Side-chain swaps in a nanobody designed against thymidylate kinase

A phenylalanine near the end of a helix marked the centre of this site on thymidylate kinase from Eubacteriales. Every effect reported here rests on a computed assessment of a predicted structure, and neither structures nor outcomes were measured.

Target sequence: MFITFDGPNGAGKSTVIEELAKYLAFKEKQVYITKEPTETEIGKYIRESEEKYASYTLANLVAADRHNHIKKEIVPYINKGHIVLCDRYIPSSLILQVLDGLSMSEVMSINTGFLKPDLSVIVYANESTISERLSDRSTLTRFERDFSSEREIELSFKAGKYLEELGYKIEYIDTDESLVKNIEKLGDMIMVAVS

Starting nanobody, numbered sequentially along the chain: QVKLEESGGGLVQAGGSLRLSCAASGRPISDYDMGWFRQTPGKERELVAAIFDNDGITHYADSVKGRFTISRDNAKSTVYLQMNSLKPEDTAVYYCAALDLRLLKLYWGPGTQVTVSS

The two are predicted to dock like this:
Amino acid sequence: MFITFDGPNGAGKSTVIEELAKYLAFKEKQVYITKEPTETEIGKYIRESEEKYASYTLANLVAADRHNHIKKEIVPYINKGHIVLCDRYIPSSLILQVLDGLSMSEVMSINTGFLKPDLSVIVYANESTISERLSDRSTLTRFERDFSSEREIELSFKAGKYLEELGYKIEYIDTDESLVKNIEKLGDMIMVAVS
Amino acid sequence: QVKLEESGGGLVQAGGSLRLSCAASGRPISDYDMGWFRQTPGKERELVAAIFDNDGITHYADSVKGRFTISRDNAKSTVYLQMNSLKPEDTAVYYCAALDLRLLKLYWGPGTQVTVSS
């Protein structure tokens, strides 16, 4: 089972993933956590290159990393019976590369034929919560510096809607609400799906 | 590796209470998120309650919410399950478990029998 987590920077994705992994492990499931860009040479290069590259160049680098990630990490762990929790996938490309000047259809043409998640989770919070969480960080990415949290929230919902029309299963999680309730909701949905 | 040992199981009448204890040795329970599970014959083991170390977040099975309370005492390396308003359906072997967060792996105690008579 393959589940992805996307949404605005500062929304609490890593917290949701970590707590969900614990919950699923307490349900005696094998869980594998991974992320994009990967920790491979390609993924490291992307993180170093975000200040140097943009638009179609960055979008294609991310897609190349994703292809390798699916083949060498995601699919093998699915085949071993793990629930794969992935921090960032195609919805992050739809959010960040659209902020960077591409259309959603252009981003999807670059990402055609990639493994479809069993569930795509959009993690969000209200703008004030995100702004507060981001103000505690000493270093911001180009996207965090250059674009408002309100714009990222808007694009997260638009990306979710766009993918729903393409047959993706989307779940929205508001981290201004109870973490315990959000984790139990997601975890119980996943447990029904794997049963 | 952590070693777990449950105690406090036994026979109780419906409506009664029991307190289960799980003593840990080998490693401090502050390194783990802790849980209680139960298993009836012929069924899969199920999570009853979990308590996370970092901020004390708890999760409960719907069937026990409001009746059972999990707690931990890191200084005593002990996890508790207070079971109130017990029902015959709560009859099971109860297991303590410790979750290693790096490996996402559960370590188990041998279990303690709880029997609720009508």

That phenylalanine, target F26, was initially surrounded by binder D33, F37, L47, A50, F52, L99 and L106. Each design was made from the best so far, the incumbent, and compared with it.

For D33->I + H59->L, the prediction was that binding fell sharply. In CDR1, D33 had formed a salt bridge with target K22, while H59 in CDR2 had touched target Y23, V180 and I183 and hydrogen-bonded to E184. Aliphatic side chains can make neither polar bond, but no reliable pose emerged to show which loss mattered.

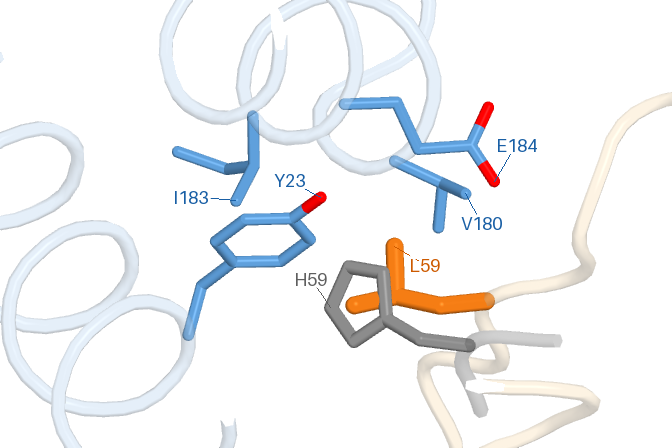
H59->L beside target Y23, V180, I183 and E184, with the old side chain gray, the new one orange and target residues blue. In every panel, a dashed line is a polar contact in that particular model; the description keeps to bonds found in a majority of the models.

The binder carrying D100->E was predicted to outperform the incumbent. Neither acid made steady target contact from this CDR3 position. Binder D33 gained packing against target K22, so the benefit may have been indirect. The swap was kept.

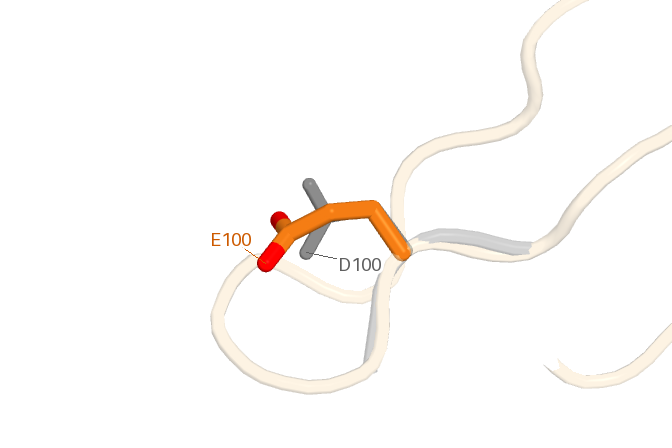
D100->E, with no target residue near enough to draw.

Once D33->L + G35->R was made, the modelled interaction was severely undermined, leaving no dependable pose. Leucine removed the charge that paired with target K22. G35, also in CDR1, had only grazed target F26, and arginine may have been too bulky there.

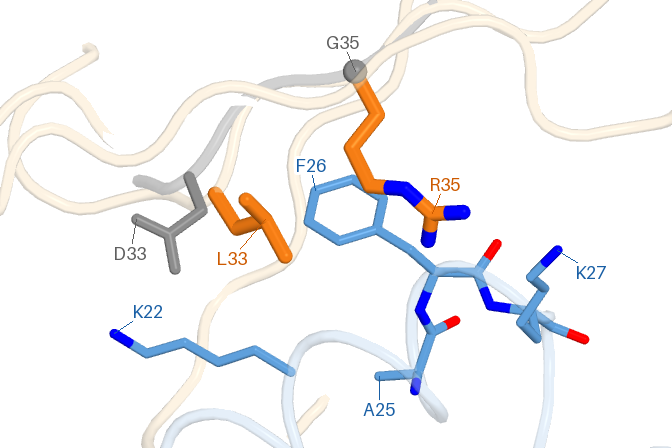
D33->L + G35->R laid onto the incumbent's pose, near target K22, A25, F26 and K27.

The predicted effect of L104->F on binding was about neutral. This CDR3 leucine had rested on target V31, whereas the ring reached target A21, A25 and I33. One hydrophobic contact patch apparently substituted for another, and the incumbent stayed.

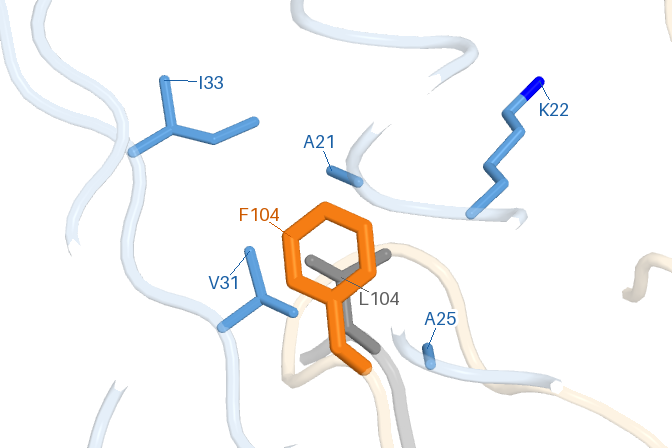
L104->F among target A21, K22, A25, V31 and I33.

F52->L + I57->L probably left the binder holding the target less tightly, according to the model. In CDR2, F52 had spanned target E19, K22 and F26, but leucine reached only F26. L57 kept the contact with target L179 and added V180. The lost reach of the ring was a plausible cause, though it was not tested alone.

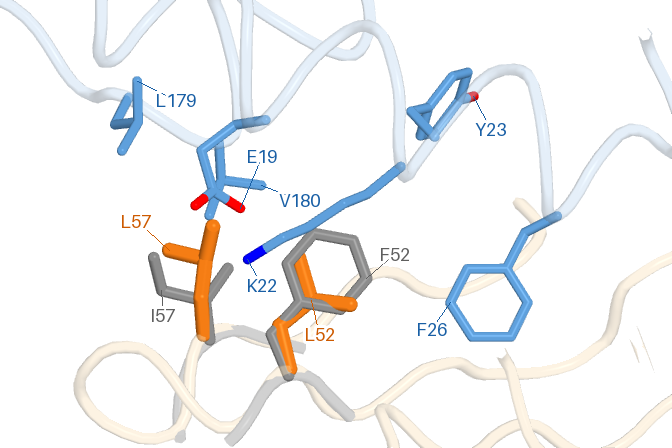
F52->L + I57->L with target E19, K22, Y23, F26, L179 and V180.

Against the incumbent, the D33->E + L101->T variant ranked higher for predicted binding. E33 preserved the salt bridge to target K22 and the packing on K22 and F26, and T101 in CDR3 touched K22 as leucine had. Binder L104 gained contacts with target A21 and A25, suggesting that the loop had settled closer. Both swaps were carried forward.

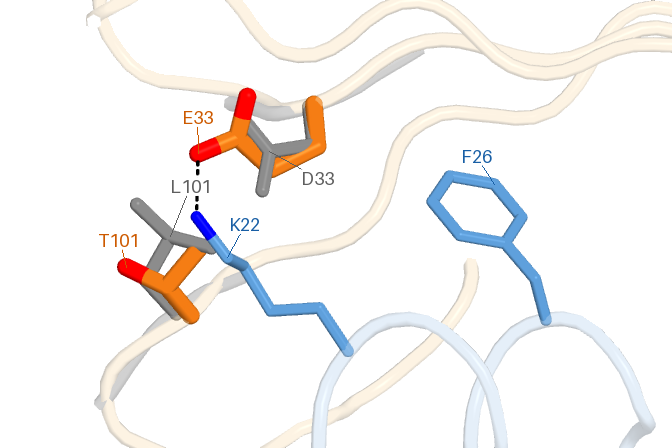
D33->E + L101->T next to target K22 and F26.

With E33->P + L104->N, the call was that computed binding went up. Proline still lay against target K22 and F26 but gave up the salt bridge, and binder D53 in CDR2 now paired with K22 instead. N104 traded packing on target A21, A25 and V31 for a hydrogen bond to the K29 backbone, while binder F52 gained target Y23. The lysine's partner could evidently come from another loop. The pair entered the incumbent, with their separate contributions unknown.

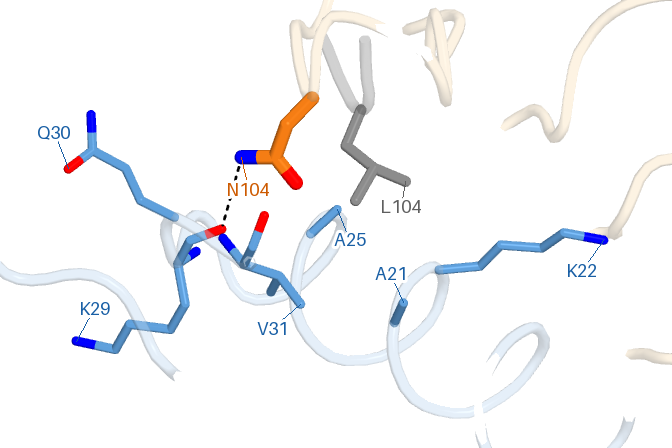
L104->N near target A21, K22, A25, K29, Q30 and V31.

The design with G35->I + L106->T was predicted to fall far short of the incumbent and could not be placed with confidence. Both positions bordered target F26. Isoleucine may have crowded the ring, and the shorter threonine may have withdrawn the cover that L106 supplied from CDR3.

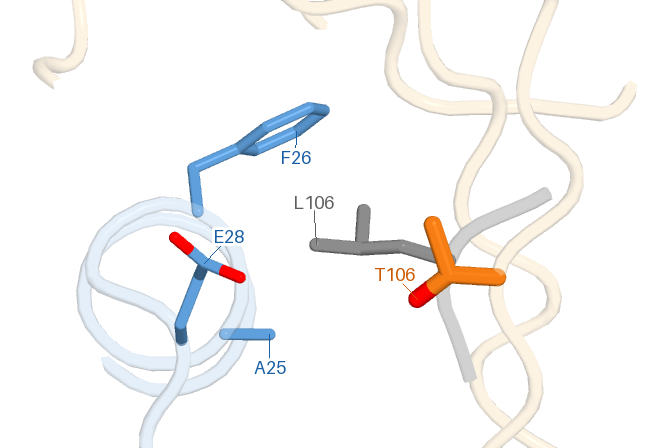
L106->T laid onto the incumbent's pose, near target A25, F26 and E28.

After L99->M + N104->K, the predicted interaction was weakened. M99 in CDR3 matched leucine's contacts with target K22, A25 and F26. K104 gained a salt bridge to target E18 and touched A21 and A25, but lost the hydrogen bond to K29. That exchange may have been unfavorable, as may methionine's greater flexibility.

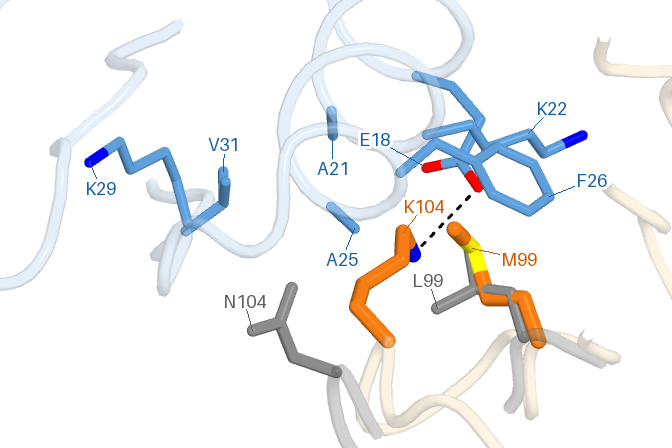
L99->M + N104->K with target E18, A21, K22, A25, F26, K29 and V31.

The computed effect of A50->V + D53->S on binding was negative. Valine in CDR2 still touched target F26, but serine made no steady contact, and binder F52 lost target Y23. Binder L47 reached target K27, and N104 added contacts with target Q30 and the V31 backbone. These gains apparently did not offset the lost K22 salt bridge or any crowding by valine.

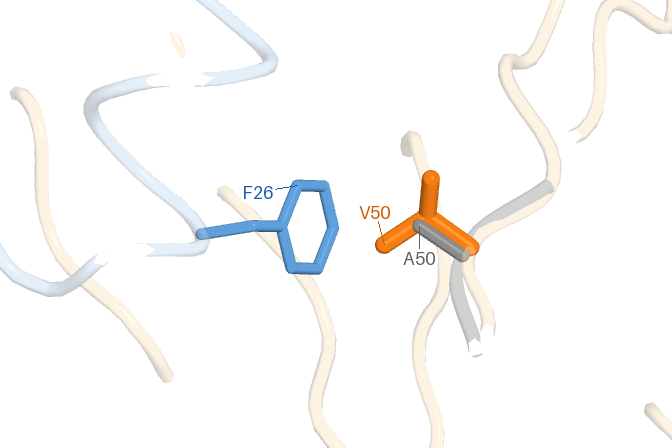
A50->V against target F26.

H59->S + L106->N was expected to leave the binder attached far less tightly, and no trustworthy pose remained. Serine was probably too short to replace histidine across target Y23, V180, I183 and E184, and asparagine put a polar amide beside F26. Either could have accounted for the drop.

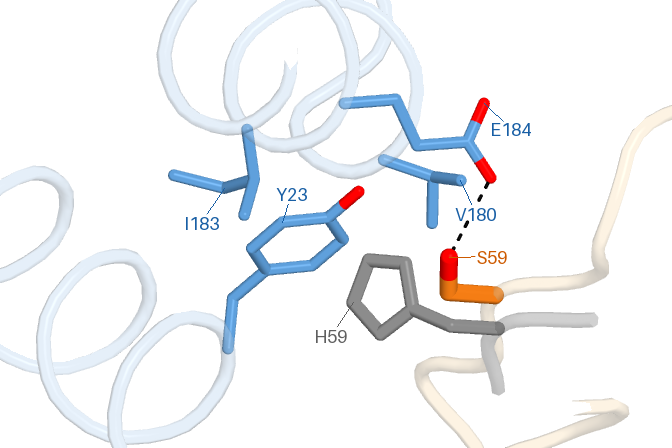
H59->S facing target Y23, V180, I183 and E184.

Compared with the incumbent, P33->V + N104->T ranked far lower for predicted binding. Valine lacked proline's backbone constraint beside target K22 and F26, and threonine may not have reached the K29 backbone. Without a credible pose, both explanations remained conjecture.

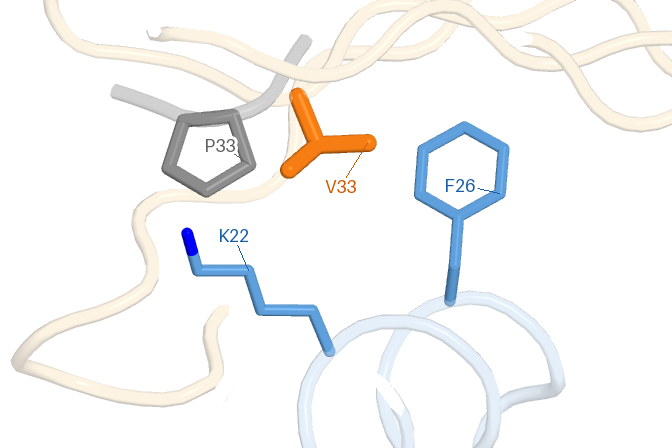
P33->V beside target K22 and F26.

For D53->Q + I57->K, predicted binding was sharply down, and the pose was uncertain. Glutamine removed the charge facing target K22. I57 had by now come to rest on target E19, and although lysine might have paired with that acid, it also brought positive charge near K22.

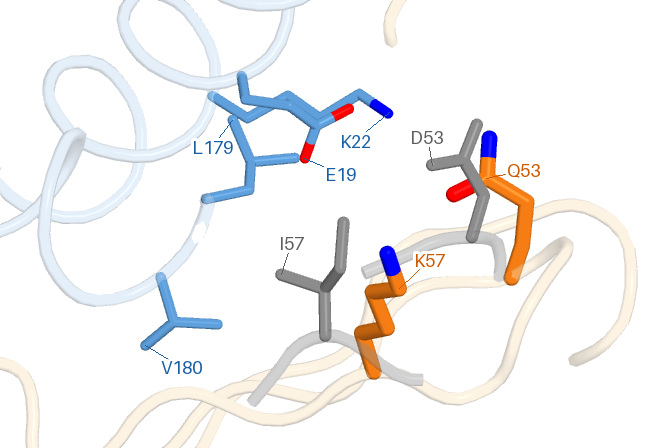
D53->Q + I57->K near target E19, K22, L179 and V180.

The binder carrying D53->S + I57->K was predicted to underperform the incumbent by a wide margin, again without a reliable pose. The same contacts with target K22 and E19 were at stake. Because S53 had earlier been less damaging alongside V50, the comparison implicated K57, at least when D53 was absent.

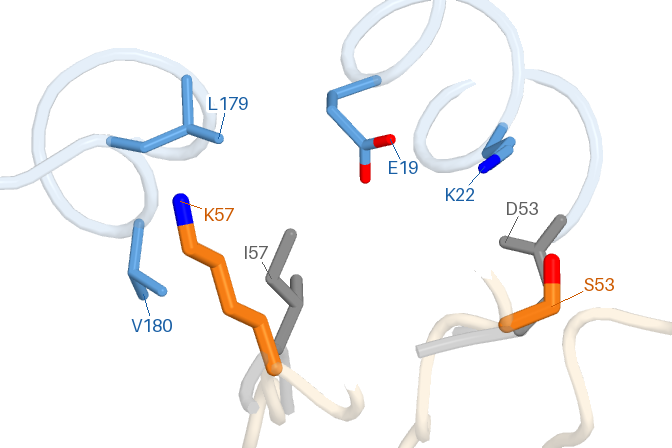
D53->S + I57->K near target E19, K22, L179 and V180.

Once P33->R was made, the modelled interaction was badly undermined and no convincing pose survived. Proline had fitted against target K22 and F26. A long cationic side chain there probably crowded the site and repelled the lysine.

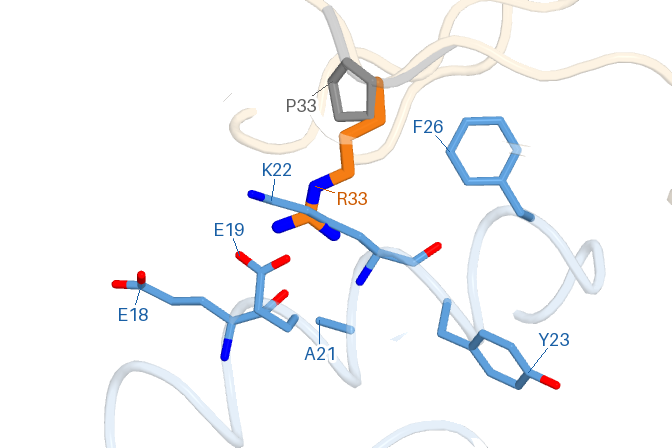
P33->R laid onto the incumbent's pose, among target E18, E19, A21, K22, Y23 and F26.

The effect of T58->S on predicted binding was roughly neutral. This CDR2 threonine had only brushed target V180 and E184, and serine still brushed V180. The methyl group seemed to contribute little, and the incumbent was retained.

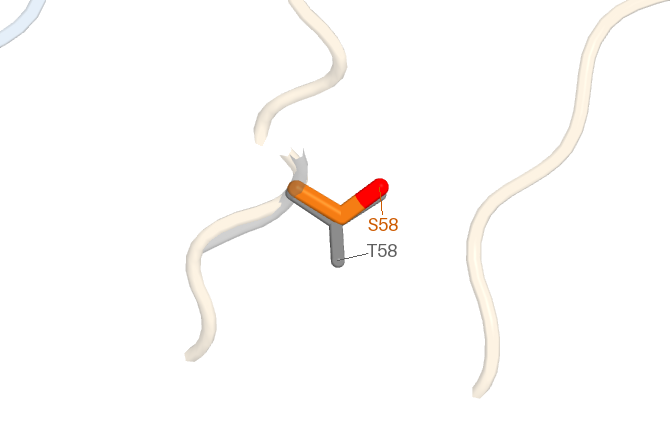
T58->S, with no target residue near enough to draw.

In the model, D53->K left the binder holding the target less tightly. The salt bridge to target K22 disappeared, and lysine found no steady contact of its own. This lone swap supported the inference that an acid at position 53 was useful.

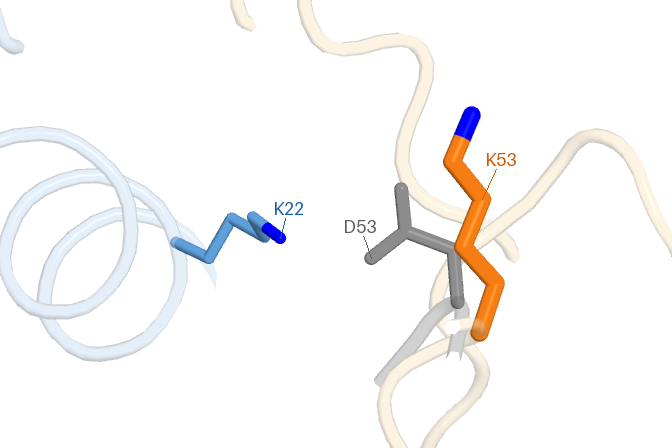
D53->K near target K22.

The best design overall carried D33->P + D100->E + L101->T + L104->N. It ranked far above the starting nanobody for predicted binding, and its interface was modelled with confidence.

Final sequence: QVKLEESGGGLVQAGGSLRLSCAASGRPISDYPMGWFRQTPGKERELVAAIFDNDGITHYADSVKGRFTISRDNAKSTVYLQMNSLKPEDTAVYYCAALETRLNKLYWGPGTQVTVSS

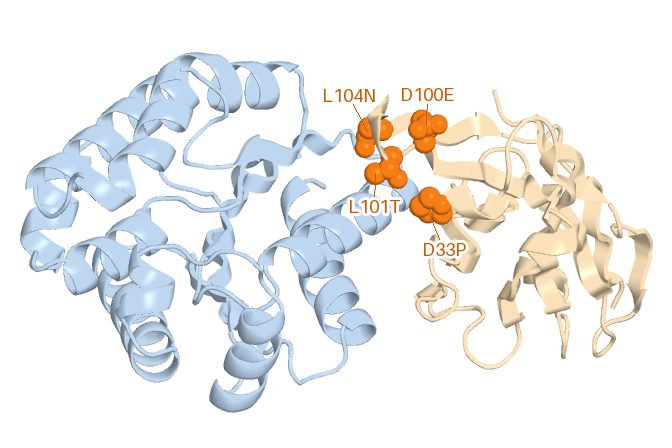
The final complex, with the target pale blue, the binder pale orange and side chains that differ from the start as orange spheres.

Taken together, the predictions favored a nonpolar pocket around target F26, built from binder P33, F37, L47, A50, F52, L99 and L106, with glycine left at 35 and an aromatic ring at 52. They favored an acidic partner for target K22, supplied by D53 once position 33 was proline. At the edges, the best design used H59 and framework K65 against target E184, framework R45 and W108 against target E28, and N104 against the K29 backbone, although the framework residues were never varied. E100 helped without steady contact, while position 58 tolerated serine.

The predictions argued most directly against positive charge at binder positions 33 and 53. Lysine at 57, bulk at 35, I, L or V at 33, small polar residues at 106 and loss of H59 also accompanied large predicted losses, though only in paired swaps.